Biochemist: The target is a DUF4168 domain-containing protein from a Flavobacteriales bacterium: MFKTRIVPLLAATFLSLGGLQAQERVEPVQDTPEMREKALARTEAVGTTVGGLNAEQEEKVMDMYMQVERHLAAIAERMSHQPEADRNADMKHVYASVDAFEQRQLNEILTEGQLDQWKAALGQQE

The starting design is a 73-residue minibinder: MEEIKKEIIEILQDEEFYEKNKEELEFQPDGPGYIFAIVKELDRNNVKEIYRKLSRFREEDLEEFLELLEELQ

Where do they meet?

Structural biologist: On a mostly helical site. Binder F27 rests against target Q67, V68, H71 and F101, and binder Y34 against target I75, R78 and M79. Salt bridges reach target residues including R25, R78, D86 and D90. All structures and binding effects here are computed, not measured.

Biochemist: Trial 1 is G31H. Does it retain, exceed or fall short of the starting design's binding?

Structural biologist: It is predicted to fall short. Both residues only graze target R78, and binder R58 loses a hydrogen bond to the backbone of target E77. The loop may need glycine's flexibility or small size.

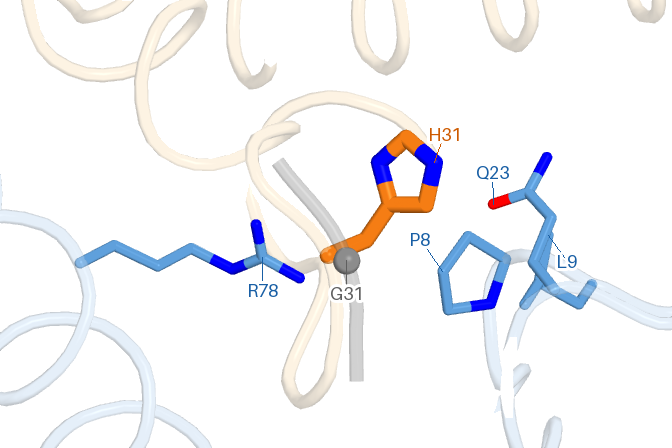
G31H with target R78, the old binder overlaid on the new pose, showing old side chains in gray, new in orange and target residues in blue. These views use one predicted model apiece and draw its polar contacts as dashes; some don't hold up in repeat predictions, and the text doesn't count them.

Biochemist: Is trial 2, Y34E, an upgrade or a downgrade?

Structural biologist: A large predicted downgrade, with no reliable binding pose. A short, charged glutamate in helix 3 probably cannot replace the ring covering target I75 and M79, even with target R78 nearby.

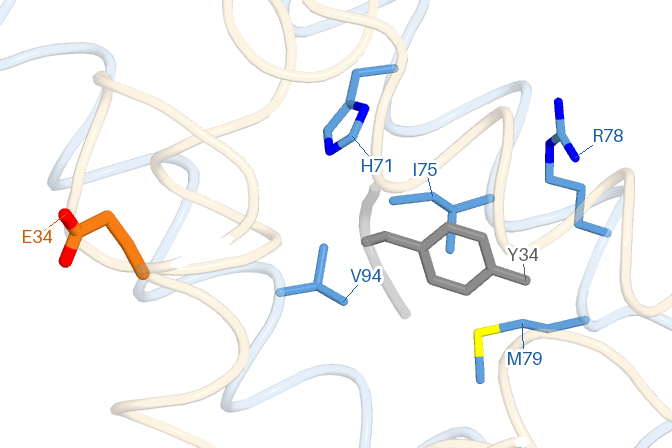
Y34E overlaid on the earlier pose, with target I75, R78 and M79.

Biochemist: Does trial 3, D30N, gain or lose affinity?

Structural biologist: It likely loses affinity. This loop aspartate brushes target R70 and R78; asparagine also makes only glancing contacts, while binder R58 loses hydrogen bonds to target E77 and S80. Negative charge may suit those arginines better.

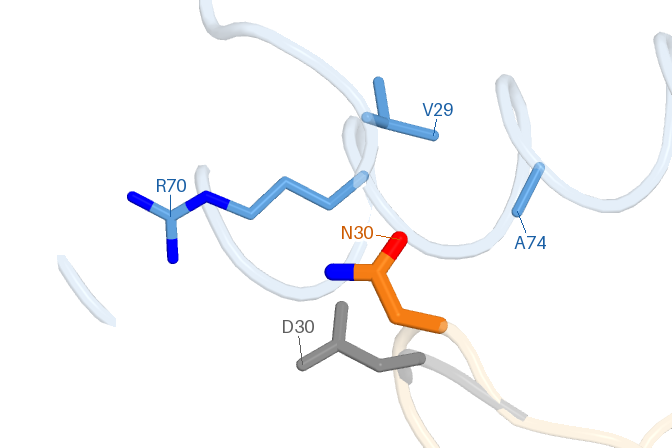
D30N with target V29, R70 and A74.

Biochemist: How would G31Q fare in trial 4?

Structural biologist: Likely far worse, with no dependable pose. Like histidine, glutamine may crowd or strain the loop beside target R78.

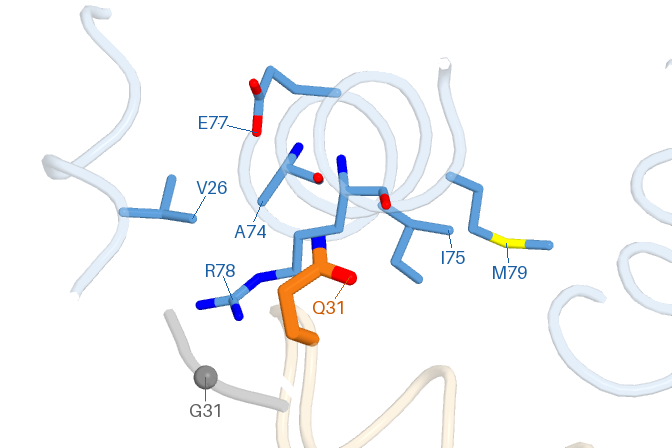
G31Q overlaid on the earlier pose, with target A74, I75 and R78.

Biochemist: A colleague wonders how trial 5 compares: F27I, Y34R and E60R. Your opinion?

Structural biologist: It is predicted to bind far more poorly, and cannot be placed reliably. Both aromatic contacts go, as does the glutamate against target E24. Losing the rings is a plausible cause, but the replacements are not separated. The starting design remains the incumbent, our best so far.

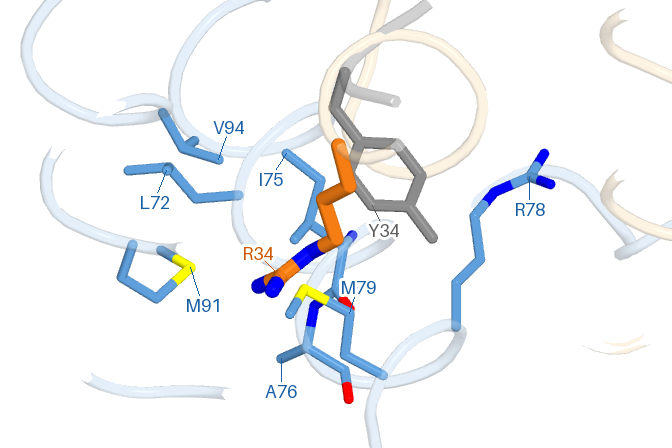
Y34R overlaid on the earlier pose, with target I75, R78 and M79.

Biochemist: Trial 6 combines P32I, E41Q and L42I. Does it match, exceed or fall short of the incumbent?

Structural biologist: It exceeds it in predicted binding and takes its place. In helix 3, I32 packs against target R78, which proline only skimmed, and binder D30 gains a salt bridge to that arginine. Binder Q41 keeps the contact with target H93, while position 42 has no stable partner. Binder R56 and R58 lose some hydrogen bonds. Better engagement of target R78 may outweigh that, though no single replacement can be credited.

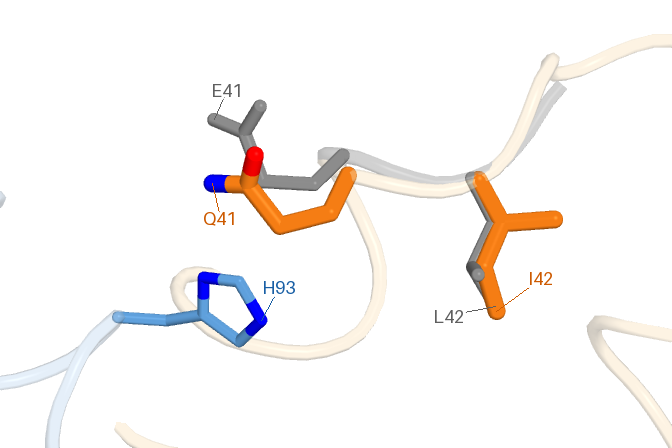
E41Q and L42I with target H93, the old binder overlaid on the new pose.

Biochemist: Is trial 7, E3R with E67A, an upgrade or a downgrade?

Structural biologist: Neither; a predicted sideways move, so the incumbent stays. Neither position holds the target steadily in this comparison, although E67 bridged to target R25 at the start. Binder R56 loses contacts with target D86 and D90 at no apparent cost.

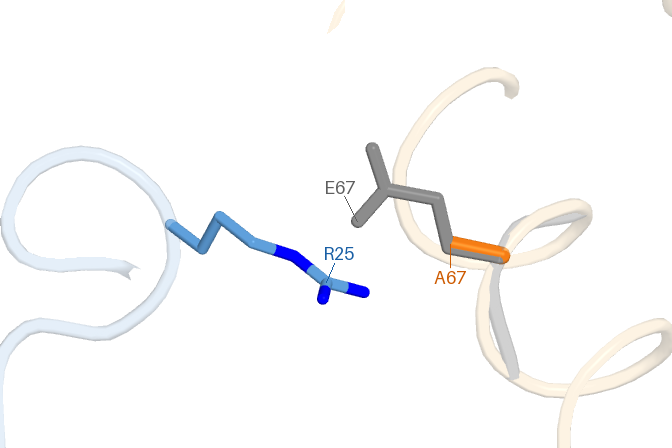
E67A with target R25, the old binder overlaid on the new pose.

Biochemist: Does trial 8, Y51F with E59D, gain or lose affinity?

Structural biologist: It likely gains, and both replacements carry forward. These positions, in helices 4 and 5, make no lasting target contact before or after. Binder E60 regains its packing against target E24, but the contacts do not clearly explain the gain.

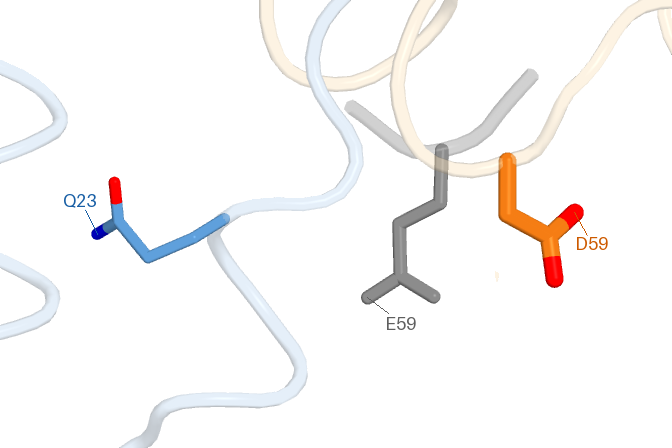
E59D with target Q23.

Biochemist: Were the binder to carry E26D, as in trial 9, how would it fare?

Structural biologist: Likely better, making it the new incumbent. In helix 2, aspartate keeps glutamate's packing against target S97 and adds a hydrogen bond. The shorter side chain seems to position its carboxylate better for the serine.

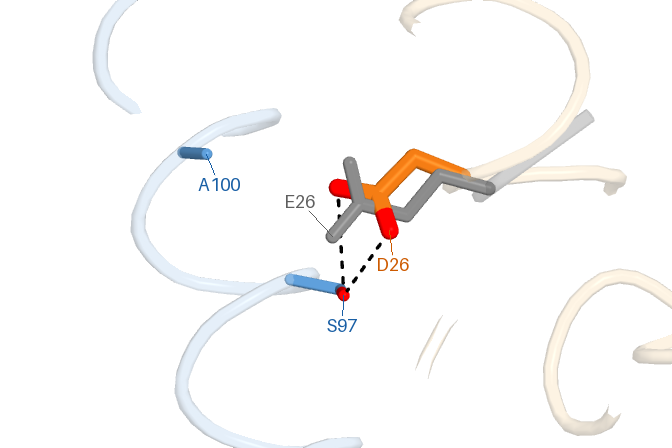
E26D with target S97 and A100.

Biochemist: My colleague asks about trial 10, F27L with I38M. Stronger, weaker or comparable?

Structural biologist: Far weaker in the prediction, with no trustworthy pose. Leucine removes the flat ring against target H71 and F101, while methionine replaces a branched side chain against target D90. Either could spoil the fit.

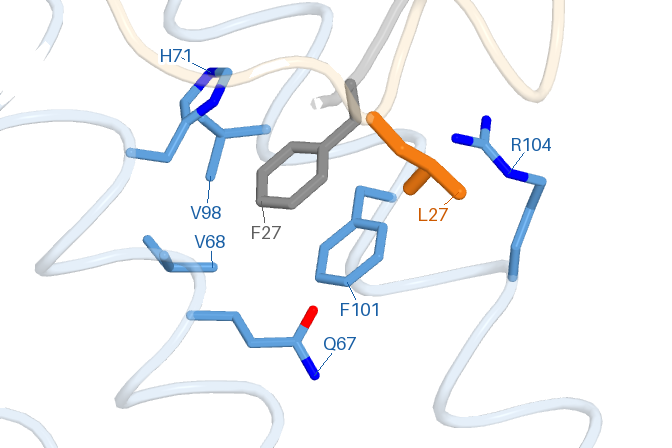
F27L overlaid on the earlier pose, with target Q67, V68, H71 and F101.

Biochemist: Does trial 11, F27M, retain, exceed or fall short of the incumbent's binding?

Structural biologist: It is expected to fall short. From this loop position, methionine still reaches target H71 and F101 and adds V98, but gives up Q67 and V68. Binder R56 also loses its backbone hydrogen bond to target H81. Ring shape appears to matter beyond hydrophobicity.

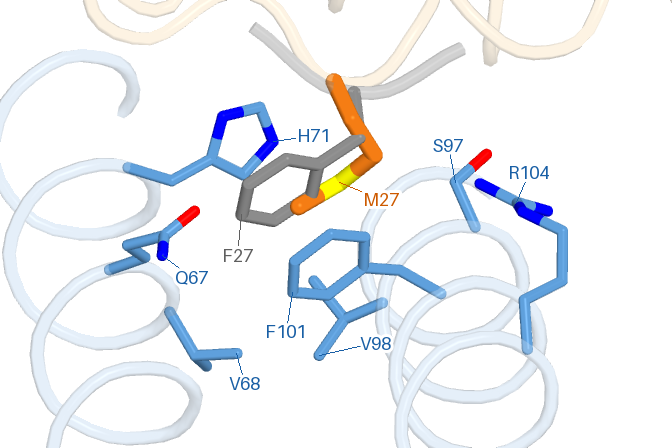
F27M with target Q67, V68, H71, V98 and F101.

Biochemist: Trial 12 brings E23W, G31M and Y34M. Upgrade or downgrade?

Structural biologist: A large computed downgrade, leaving the pose uncertain. It changes the glutamate against target R104, the loop glycine and the tyrosine over target I75 and M79. Earlier trials make the latter two suspects, without apportioning blame.

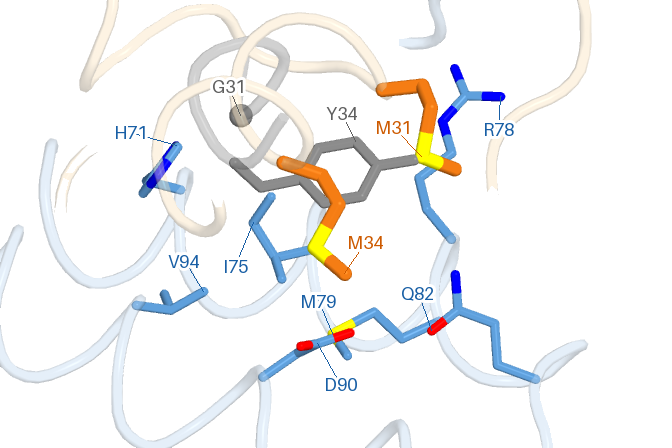
Y34M and G31M with target H71, I75, R78 and M79.

Biochemist: Does trial 13, E23D with I38H, gain or lose affinity?

Structural biologist: It likely loses a great deal. Binder D23 adds a salt bridge to target R104, but H38 only grazes target D90, where isoleucine packed. Salt bridges from binder K53 to target D90 and binder E67 to target R25 disappear. The polar ring may fit poorly, though neither replacement is tested alone.

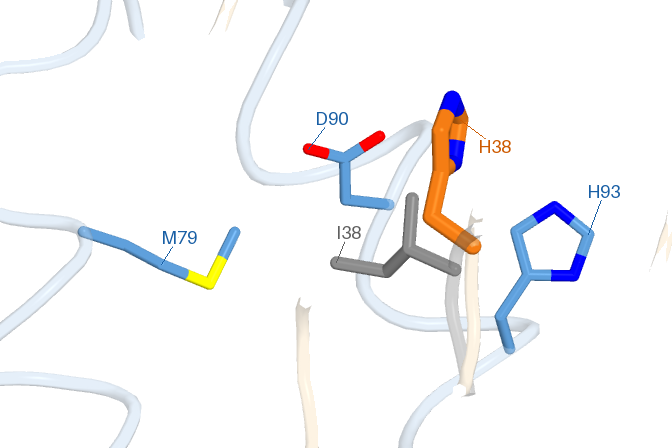
I38H with target M79, D90 and H93.

Biochemist: Trial 14 puts G31Q on the present incumbent. How would that fare?

Structural biologist: Likely far worse, again without a credible pose. Glycine lies close to target H71, A74, I75 and R78, suggesting little room for a side chain.

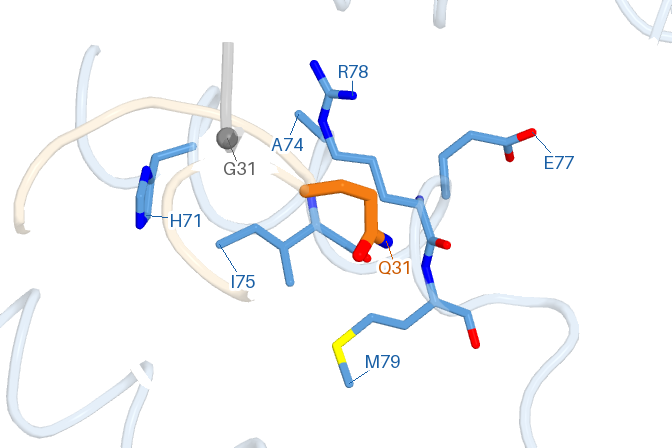
G31Q overlaid on the earlier pose, with target H71, A74, I75 and R78.

Biochemist: What should I tell my colleague about trial 15, D26Y with Q41H?

Structural biologist: That it is predicted to bind more poorly. Tyrosine still touches target S97 but lacks the hydrogen bond, and binder F27 loses contact with target V68. Binder H41 adds a hydrogen bond to target H93, apparently not enough to compensate.

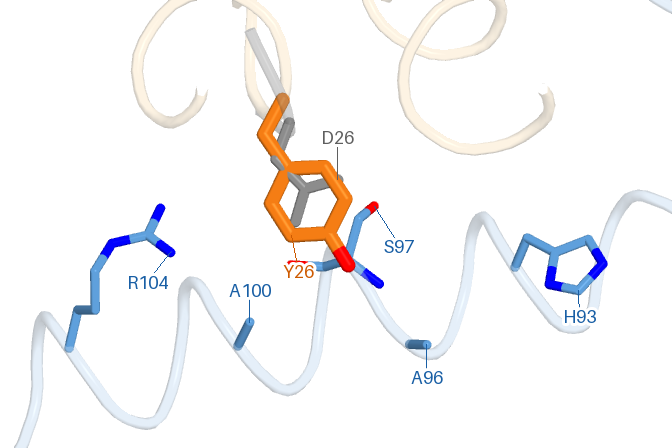
D26Y with target H93, S97 and R104.

Biochemist: Does trial 16, R58S with D59E, match, exceed or fall short of the incumbent?

Structural biologist: It falls far short in predicted binding. The loop arginine lies against target R78 and H81, whereas serine scarcely reaches H81. Binder R56 trades its hydrogen bond to target H81 for contacts with target D86 and D90, and binder E67 loses its bridge to target R25. Position 59 has no steady partner, so lost arginine packing is a plausible cause, though not isolated.

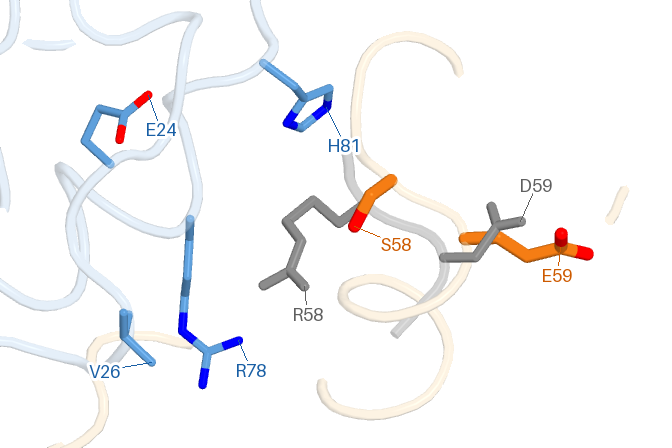
R58S and D59E with target E24, V26, R78 and H81.

Biochemist: Which design comes out best?

Structural biologist: That of trial 9, predicted to bind far better than the start. It carries E26D, P32I, E41Q, L42I, Y51F and E59D: MEEIKKEIIEILQDEEFYEKNKEELDFQPDGIGYIFAIVKQIDRNNVKEIFRKLSRFRDEDLEEFLELLEELQ

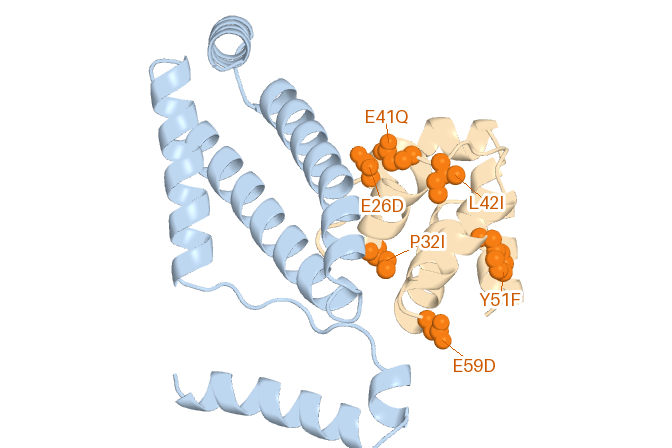
The final complex, target in pale blue and binder in pale orange, with side chains that differ from the start as orange spheres.

Biochemist: So what does this target want from a binder?

Structural biologist: The predictions favor two aromatic anchors: F27 against target V68, H71 and F101, and Y34 across target I75, R78 and M79. Around target R78, they favor binder acids D30, D61 and E64, with packing from I32 and R58. The binder's short D26 suits target S97, its branched I38 and basic K53 meet target D90, and its R56 pairs with target D86.

They disfavor bulk at binder position 31, neutralizing D30 and removing either anchor's ring. Histidine at 38 and serine at 58 also warrant caution, though each is seen only alongside another replacement.